Mutations in a minibinder against inosine/xanthosine triphosphatase

The target was inosine/xanthosine triphosphatase: MIVIVASNNPVKIAAVRTAFLACMSGPPCEVRGTYADSGVSDQPISDDETREGARNRAMDAKRREPDADYWVGLEGGIATIDDSLQAFAWMAVCDPHGRIGMARSATLPLPPAIKDLVDGGMELGDANDRVFKTVNSKQGGGAFGLLTDGRYTREGIYAQTVALALVPLLHPLFESRHSL

The starting minibinder was: NEYTGGGEDSPVGKRRAARVKKISRRIVVLFLKAMDTELLEQRKRYVRKMEGFIEILKKYKAHPNLPKILDFTNFMLAVVQKMEREDEAKAAQ

Co-folded model of the target and the binder:
Amino acid sequence: MIVIVASNNPVKIAAVRTAFLACMSGPPCEVRGTYADSGVSDQPISDDETREGARNRAMDAKRREPDADYWVGLEGGIATIDDSLQAFAWMAVCDPHGRIGMARSATLPLPPAIKDLVDGGMELGDANDRVFKTVNSKQGGGAFGLLTDGRYTREGIYAQTVALALVPLLHPLFESRHSL
Amino acid sequence: NEYTGGGEDSPVGKRRAARVKKISRRIVVLFLKAMDTELLEQRKRYVRKMEGFIEILKKYKAHPNLPKILDFTNFMLAVVQKMEREDEAKAAQ
């Protein structure tokens, strides 16, 4: 079984490998990355834009590496939910039949200083120093690892989310219903 | 013009506020991506884009919170520039 990740980031590849190992039965998976991150959009990323970004990355990986069994797109984003700025990632998994399973990670609340900046900076809060005191430049964990004191890692959250994106593709209850 | 003209409630002032908000959001996204990546060349690209957007922000002198916005965005830039330098040091070994 060949699984293509639309990223060469080792953390993303490891997360996909972990999820497929946990969810797939049978022979070992070969999980490998494909060609580079497309960069950052010129528009602010919303929940919808992040979701479509993940889908587009999976489909692009399929176009580039058609001789695989699964293709995985991962896209990070932010959005405001109930006056809280939240960070998250969408996962898209394309199967051999062209079906796409989608799931969003747990959301991570971002410090108020970052929200104030995103909202135009009219009243920047005093909490910005706490964000910067907790930055760990030597640990690969992204915002999840930093803000949870290592309780949750970026790799772990991504693996969980890929596993959830596989649910519609693997569980018999998600087979198409016929028109009633 | 939208950099220096008009009061906050004028059409120019409202356009300026919307543009500063959009640029600030892009800088936050780039910051999170720069923190997230393990790849030196990706981090370099995000850092360079952040620098470019901060230079654009400096033009909006009539924005009432520009000094605070610049202080915070420059601090975010310094954080990821330190990560970039650490990557470069590792690559040179």

All structures and outcomes described here were computed, and none has been tested at the bench.

The first trial put lysine in place of Asp36, in the binder's first helix, where the aspartate made a salt bridge and a backbone hydrogen bond with target Arg154. The mutation was computed to be unfavorable, and the starting design remained the running best. The variant could not be placed reliably on the target, plausibly because an attractive charge pair had become a repulsive one.

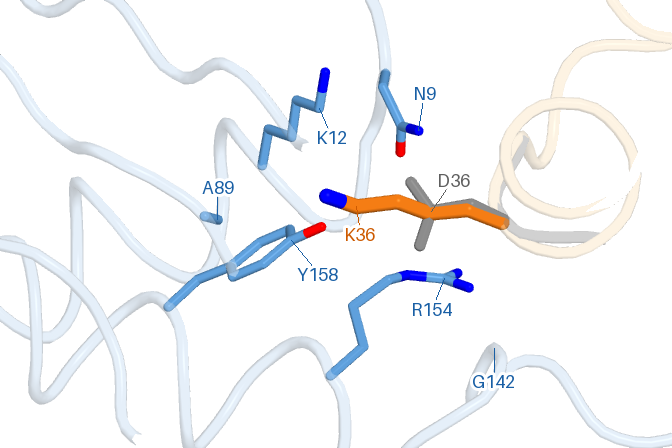
Lysine (orange) in place of Asp36 (gray), overlaid on the earlier pose, with target residues including Lys12 and Arg154 in blue. Dashes in these pictures mark polar contacts in a single prediction; the text follows the consensus of the predictions, so the two can differ.

Next came tyrosine in place of Lys21, a first-helix residue that lay against target Asp119. This too was computed to be unfavorable. The binding mode became uncertain, and a neutral ring may simply be a poorer partner for a carboxylate than a flexible cation.

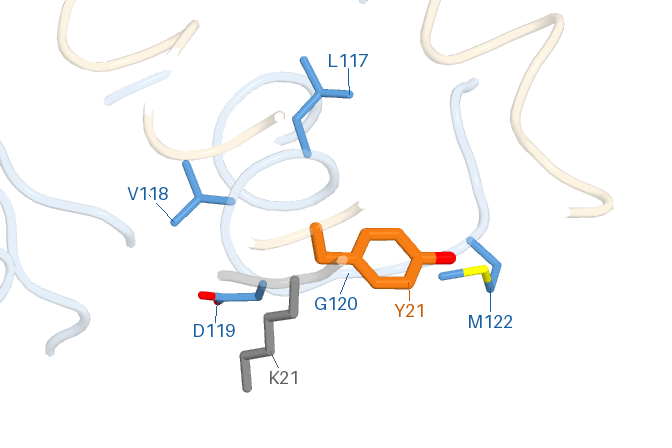
Tyrosine in place of Lys21, near target Val118, Asp119 and Gly120.

The third trial put tyrosine in place of Phe53, in the second helix, which had no consistent contact with the target. The computed effect was neutral, and phenylalanine stayed. With no dependable pose for the variant, little could be said about the added hydroxyl.

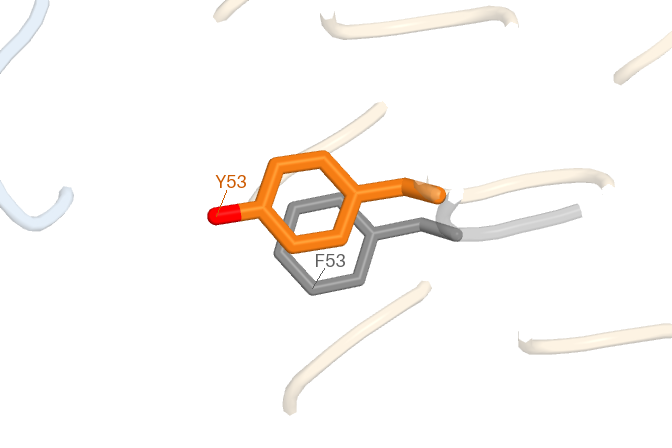
Tyrosine in place of Phe53, with no target residue near enough to show.

Asparagine was then tried in place of Arg25, which rested on target Val118 from the first helix. The computed result was unfavorable, with no well-defined complex. A short polar amide probably could not supply the nonpolar contact offered by arginine's long aliphatic stem.

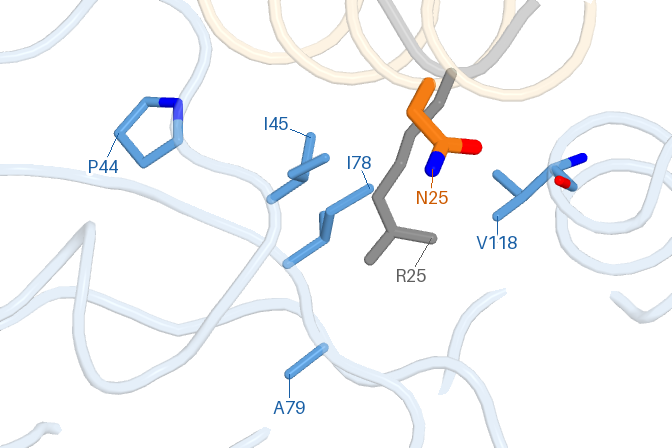
Asparagine in place of Arg25, near target Ile45, Ile78 and Val118.

The fifth trial put tryptophan in place of Asp36, the partner of target Arg154. Like lysine, it was computed to be unfavorable and left the pose unresolved. That both a cation and a neutral aromatic did worse suggested that the carboxylate itself mattered.

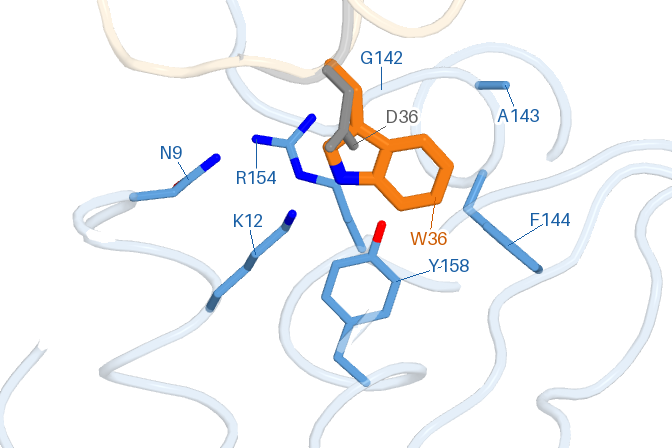
Tryptophan in place of Asp36, overlaid on the earlier pose near target Ala143 and Arg154.

In the loop after the first helix, asparagine went in place of Leu39, which touched target Asn8 and Pro10. The mutation was computed to be neutral and was not kept. The amide hydrogen-bonded to the backbone of target Asn8, while binder Asp36 bonded to the backbone of target Ala143 and binder Phe75 reached target Val131. These gains may only have offset the lost leucine packing.

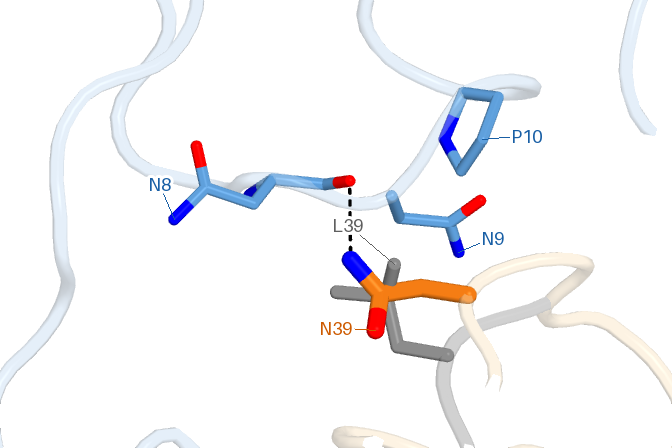
Asparagine in place of Leu39, beside target Asn8, Asn9 and Pro10.

Histidine in place of Arg45 altered a second-helix residue without a stable target partner. The prediction hardly moved, so arginine stayed. The histidine only grazed target Asp42, apparently too lightly to matter.

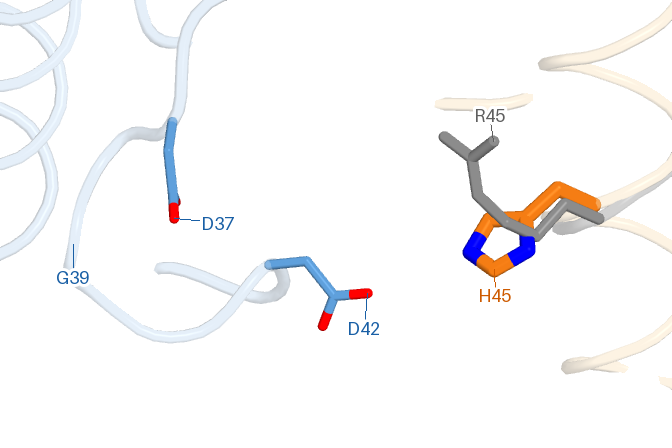
Histidine in place of Arg45, near target Asp37, Gly39 and Asp42.

The eighth trial put tyrosine in place of Lys68, which leaned on target Leu124 from the third helix. It was computed to be unfavorable. No trustworthy pose emerged to explain why, though a rigid ring may have fitted less easily than the flexible lysine.

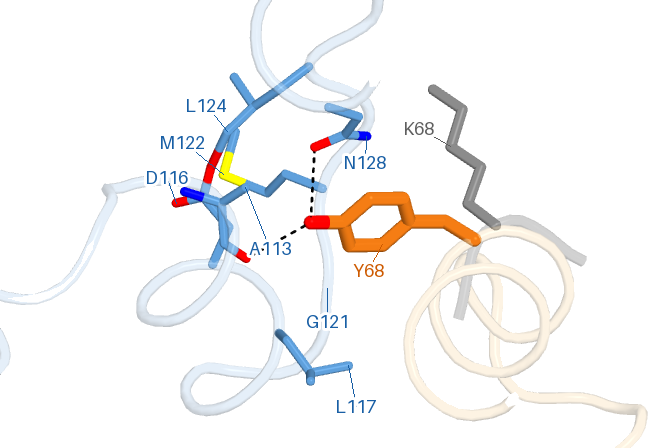
Tyrosine in place of Lys68, near target Asp116, Met122 and Leu124.

Serine in place of Glu8 changed the binder's N-terminal loop at a position with no persistent target contact. This was computed to be neither favorable nor unfavorable, and the starting design was still the running best. Serine found no partner either, and binder Phe72 lost its contact with target Asn128 at no evident cost.

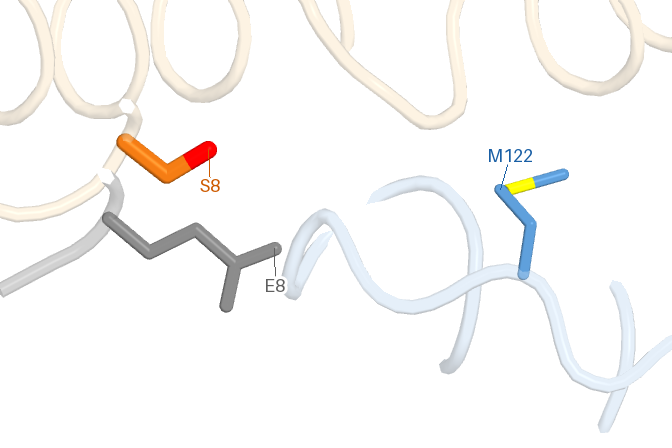
Serine in place of Glu8, with target Met122.

The tenth trial put methionine in place of Arg25, the first-helix residue lying on target Val118. This was computed to be strongly favorable, and the variant became the running best. Methionine kept that contact and also reached target Ile45 and Ile78. Elsewhere, binder Lys21 formed a salt bridge with target Asp119, binder Leu32 met target Leu110, and binder Lys33 hydrogen-bonded to the backbone of target Gly76, although binder Val28 lost touch with target Val118. The patch seemed to want both reach and nonpolar character: arginine was long but charged, asparagine was short and polar, and methionine met both needs.

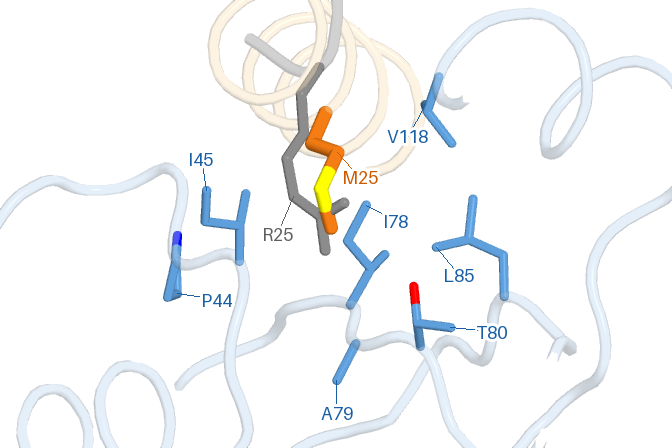
Methionine in place of Arg25, among target Ile45, Ile78 and Val118.

On that background, isoleucine went in place of Lys21, now salt-bridged to target Asp119. The computed outcome was strongly unfavorable, and the binder no longer settled into a reliable position. Together with the earlier tyrosine, this pointed to a need for positive charge here.

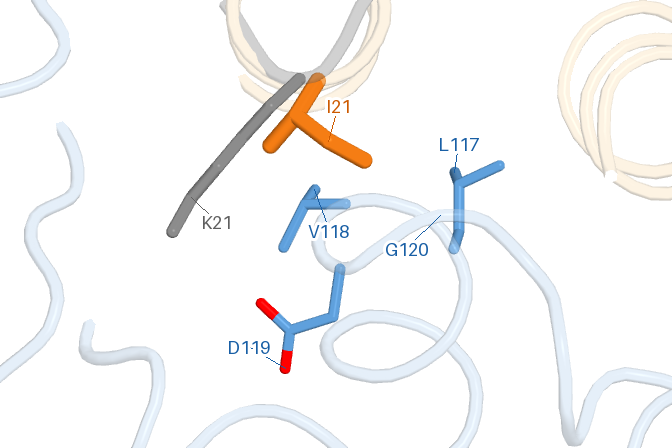
Isoleucine in place of Lys21, overlaid on the earlier pose near target Val118 and Asp119.

The twelfth trial put glutamate in place of Gln42, a second-helix residue that brushed target Ser7 and Asn9. Computed to be favorable, it joined Met25 in the running best. Glutamate made the same marginal contacts, while binder Met35 gained one with target Val135. The local contacts did not explain the improvement, though a small shift in the binder's seating was possible.

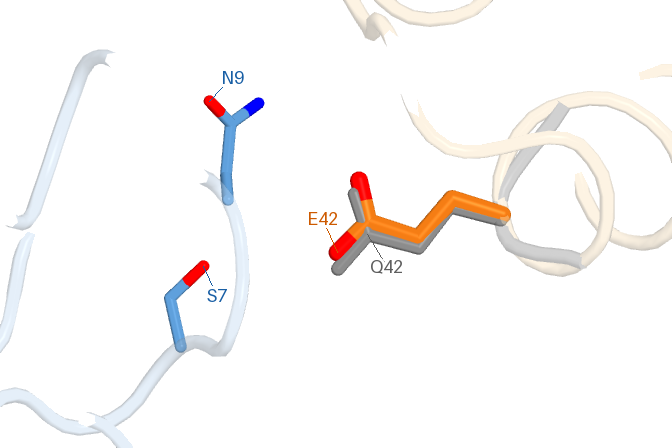
Glutamate in place of Gln42, near target Ser7 and Asn9.

Arginine was next put in place of Thr73, which sat against target Leu117 from the third helix. The mutation was computed to be strongly unfavorable. No convincing complex was obtained, probably because a long charged side chain was hard to accommodate where a small one had met a hydrophobic surface.

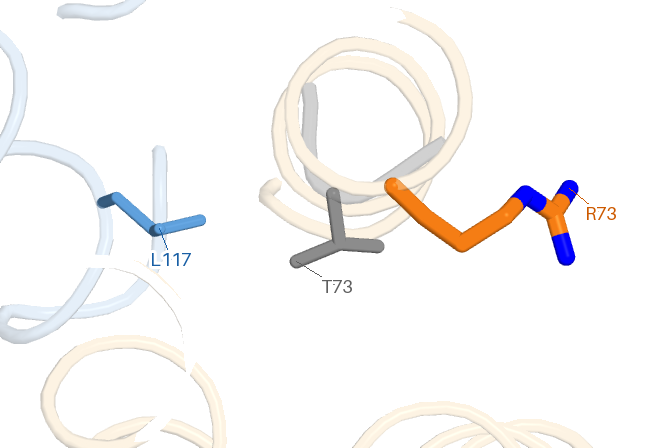
Arginine in place of Thr73, overlaid on the earlier pose beside target Leu117.

Further along that helix, glycine went in place of Phe75, whose ring contacted target Phe132. This was computed to be favorable and was carried forward with Met25 and Glu42. Glycine scarcely reached target Phe132, but binder Phe31 now lay against target Val135. Glycine usually costs a helix some stability, so removing the ring may have compensated by letting neighboring surfaces fit together better.

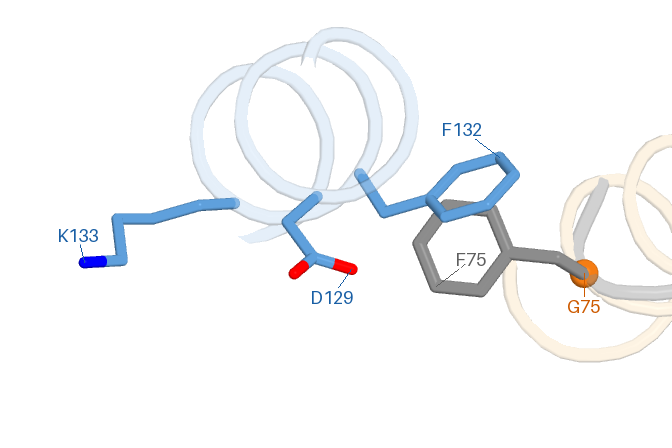
Glycine in place of Phe75, near target Asp129, Phe132 and Lys133.

The fifteenth trial put leucine in place of Val29, a first-helix residue nestled against target Gln43, Pro44, Gly77 and Ile78. The computed effect was unfavorable, so valine stayed. Leucine kept those contacts and added target Gly76, and binder Lys33 was no longer close to the like charge of target Arg57. Neither change explained the decline, but the larger side chain may have crowded a snug site.

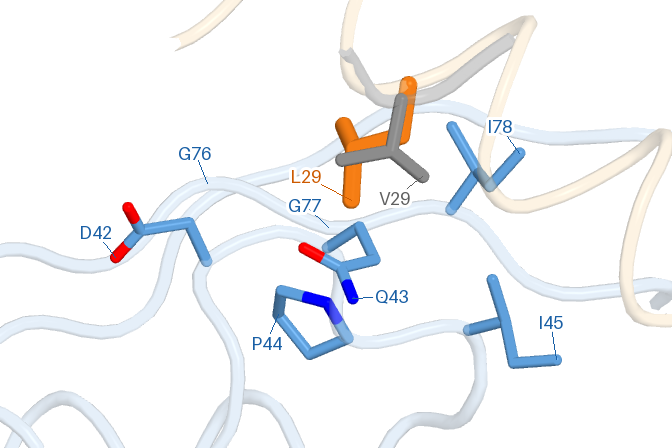
Leucine in place of Val29, against target Gln43, Pro44, Gly76, Gly77 and Ile78.

Asparagine in place of Asp71 removed a third-helix charge that only skimmed target Asn128. It was computed to be neutral and was set aside. The amide's contact was just as slight, suggesting that the charge mattered little. Binder Arg26 lost its hydrogen bond to target Ser41, and binder Tyr46 its contact with target Asp42, without apparent penalty.

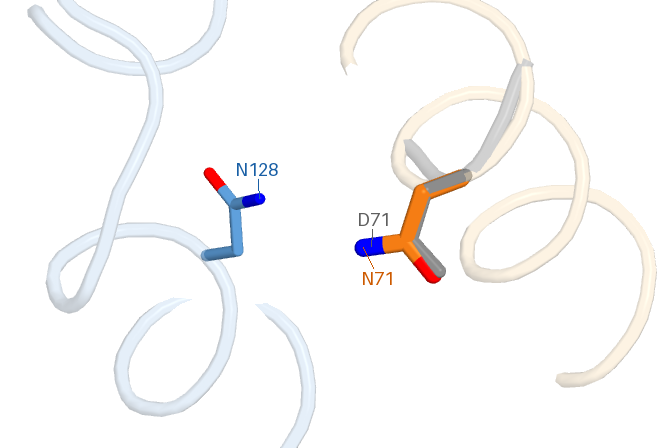
Asparagine in place of Asp71, beside target Asn128.

Threonine was tried in place of Ser24, which in the running best touched target Val118 from the first helix. The computed outcome was essentially unchanged, and serine was retained. Threonine reached target Leu117 as well, but binder Lys68 parted from target Leu124, perhaps an even trade.

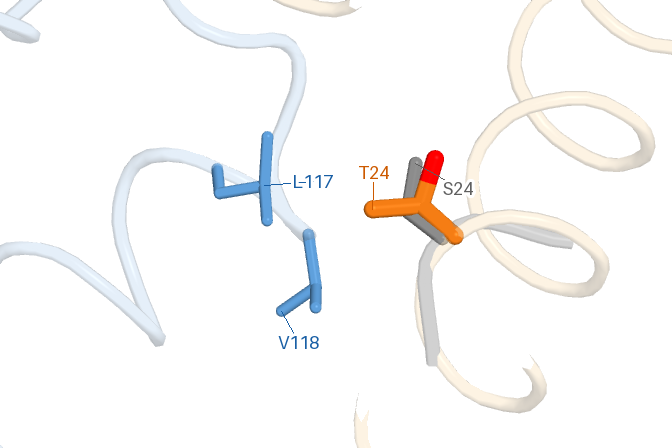
Threonine in place of Ser24, beside target Leu117 and Val118.

The eighteenth trial put methionine in place of Lys22, a first-helix residue resting on target Ile45. This was also computed to be neutral and was not kept. Methionine made the same contact, presumably doing what the lysine's stem already did, while binder Phe31 lost its contact with target Val135.

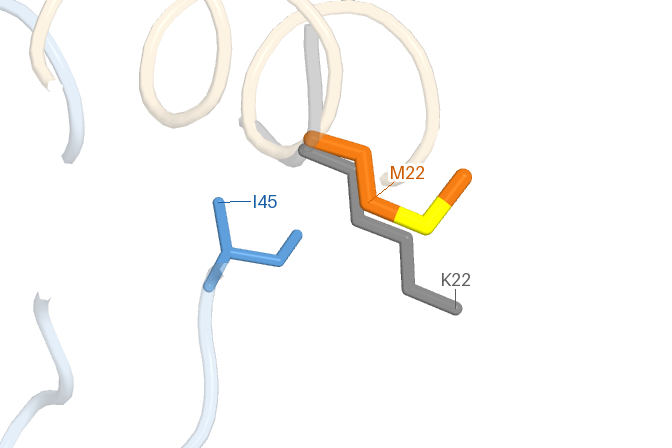
Methionine in place of Lys22, beside target Ile45.

The best design overall carried methionine in place of Arg25, glutamate in place of Gln42 and glycine in place of Phe75. It was computed to be far more favorable than the start, with a confidently predicted interface. Its sequence was: NEYTGGGEDSPVGKRRAARVKKISMRIVVLFLKAMDTELLEERKRYVRKMEGFIEILKKYKAHPNLPKILDFTNGMLAVVQKMEREDEAKAAQ

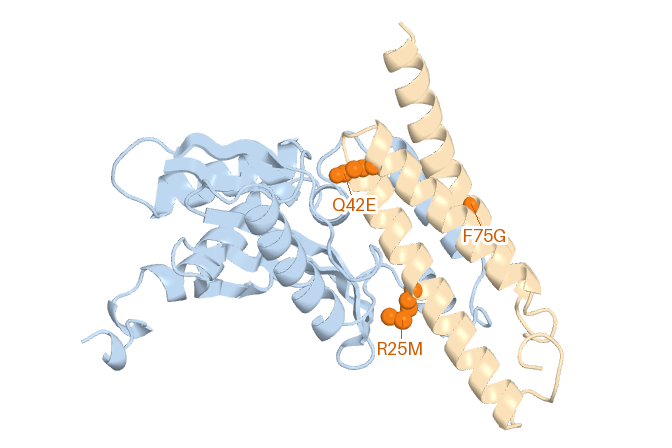
The final complex, with the target in pale blue, the binder in pale orange and the side chains that differ from the start as orange spheres.

The predictions favored a binder whose first helix combined hydrophobic packing with matched charges. The clearest gain came from a long nonpolar side chain at binder position 25, against target Ile45, Ile78 and Val118, while nearby position 29 did better with compact valine than with leucine. On either side, binder Lys21 paired with target Asp119 and binder Asp36 with target Arg154, and every replacement tried at those positions was unfavorable. Binder Arg26 and Lys33 also formed modelled salt bridges, with target Glu49 and Glu75 respectively, but were never varied.

On the third helix, binder Ile69, Phe72, Thr73 and Met76 covered the target's nonpolar surface around Leu117 and Phe132, though of these only position 73 was tested. The predictions preferred glycine to phenylalanine at binder position 75, and glutamate to glutamine at position 42 in the second helix, both possibly through indirect effects. They argued against a short polar residue at binder position 25, tyrosine at 68, a large cation at 73, and giving up the charge at either 21 or 36.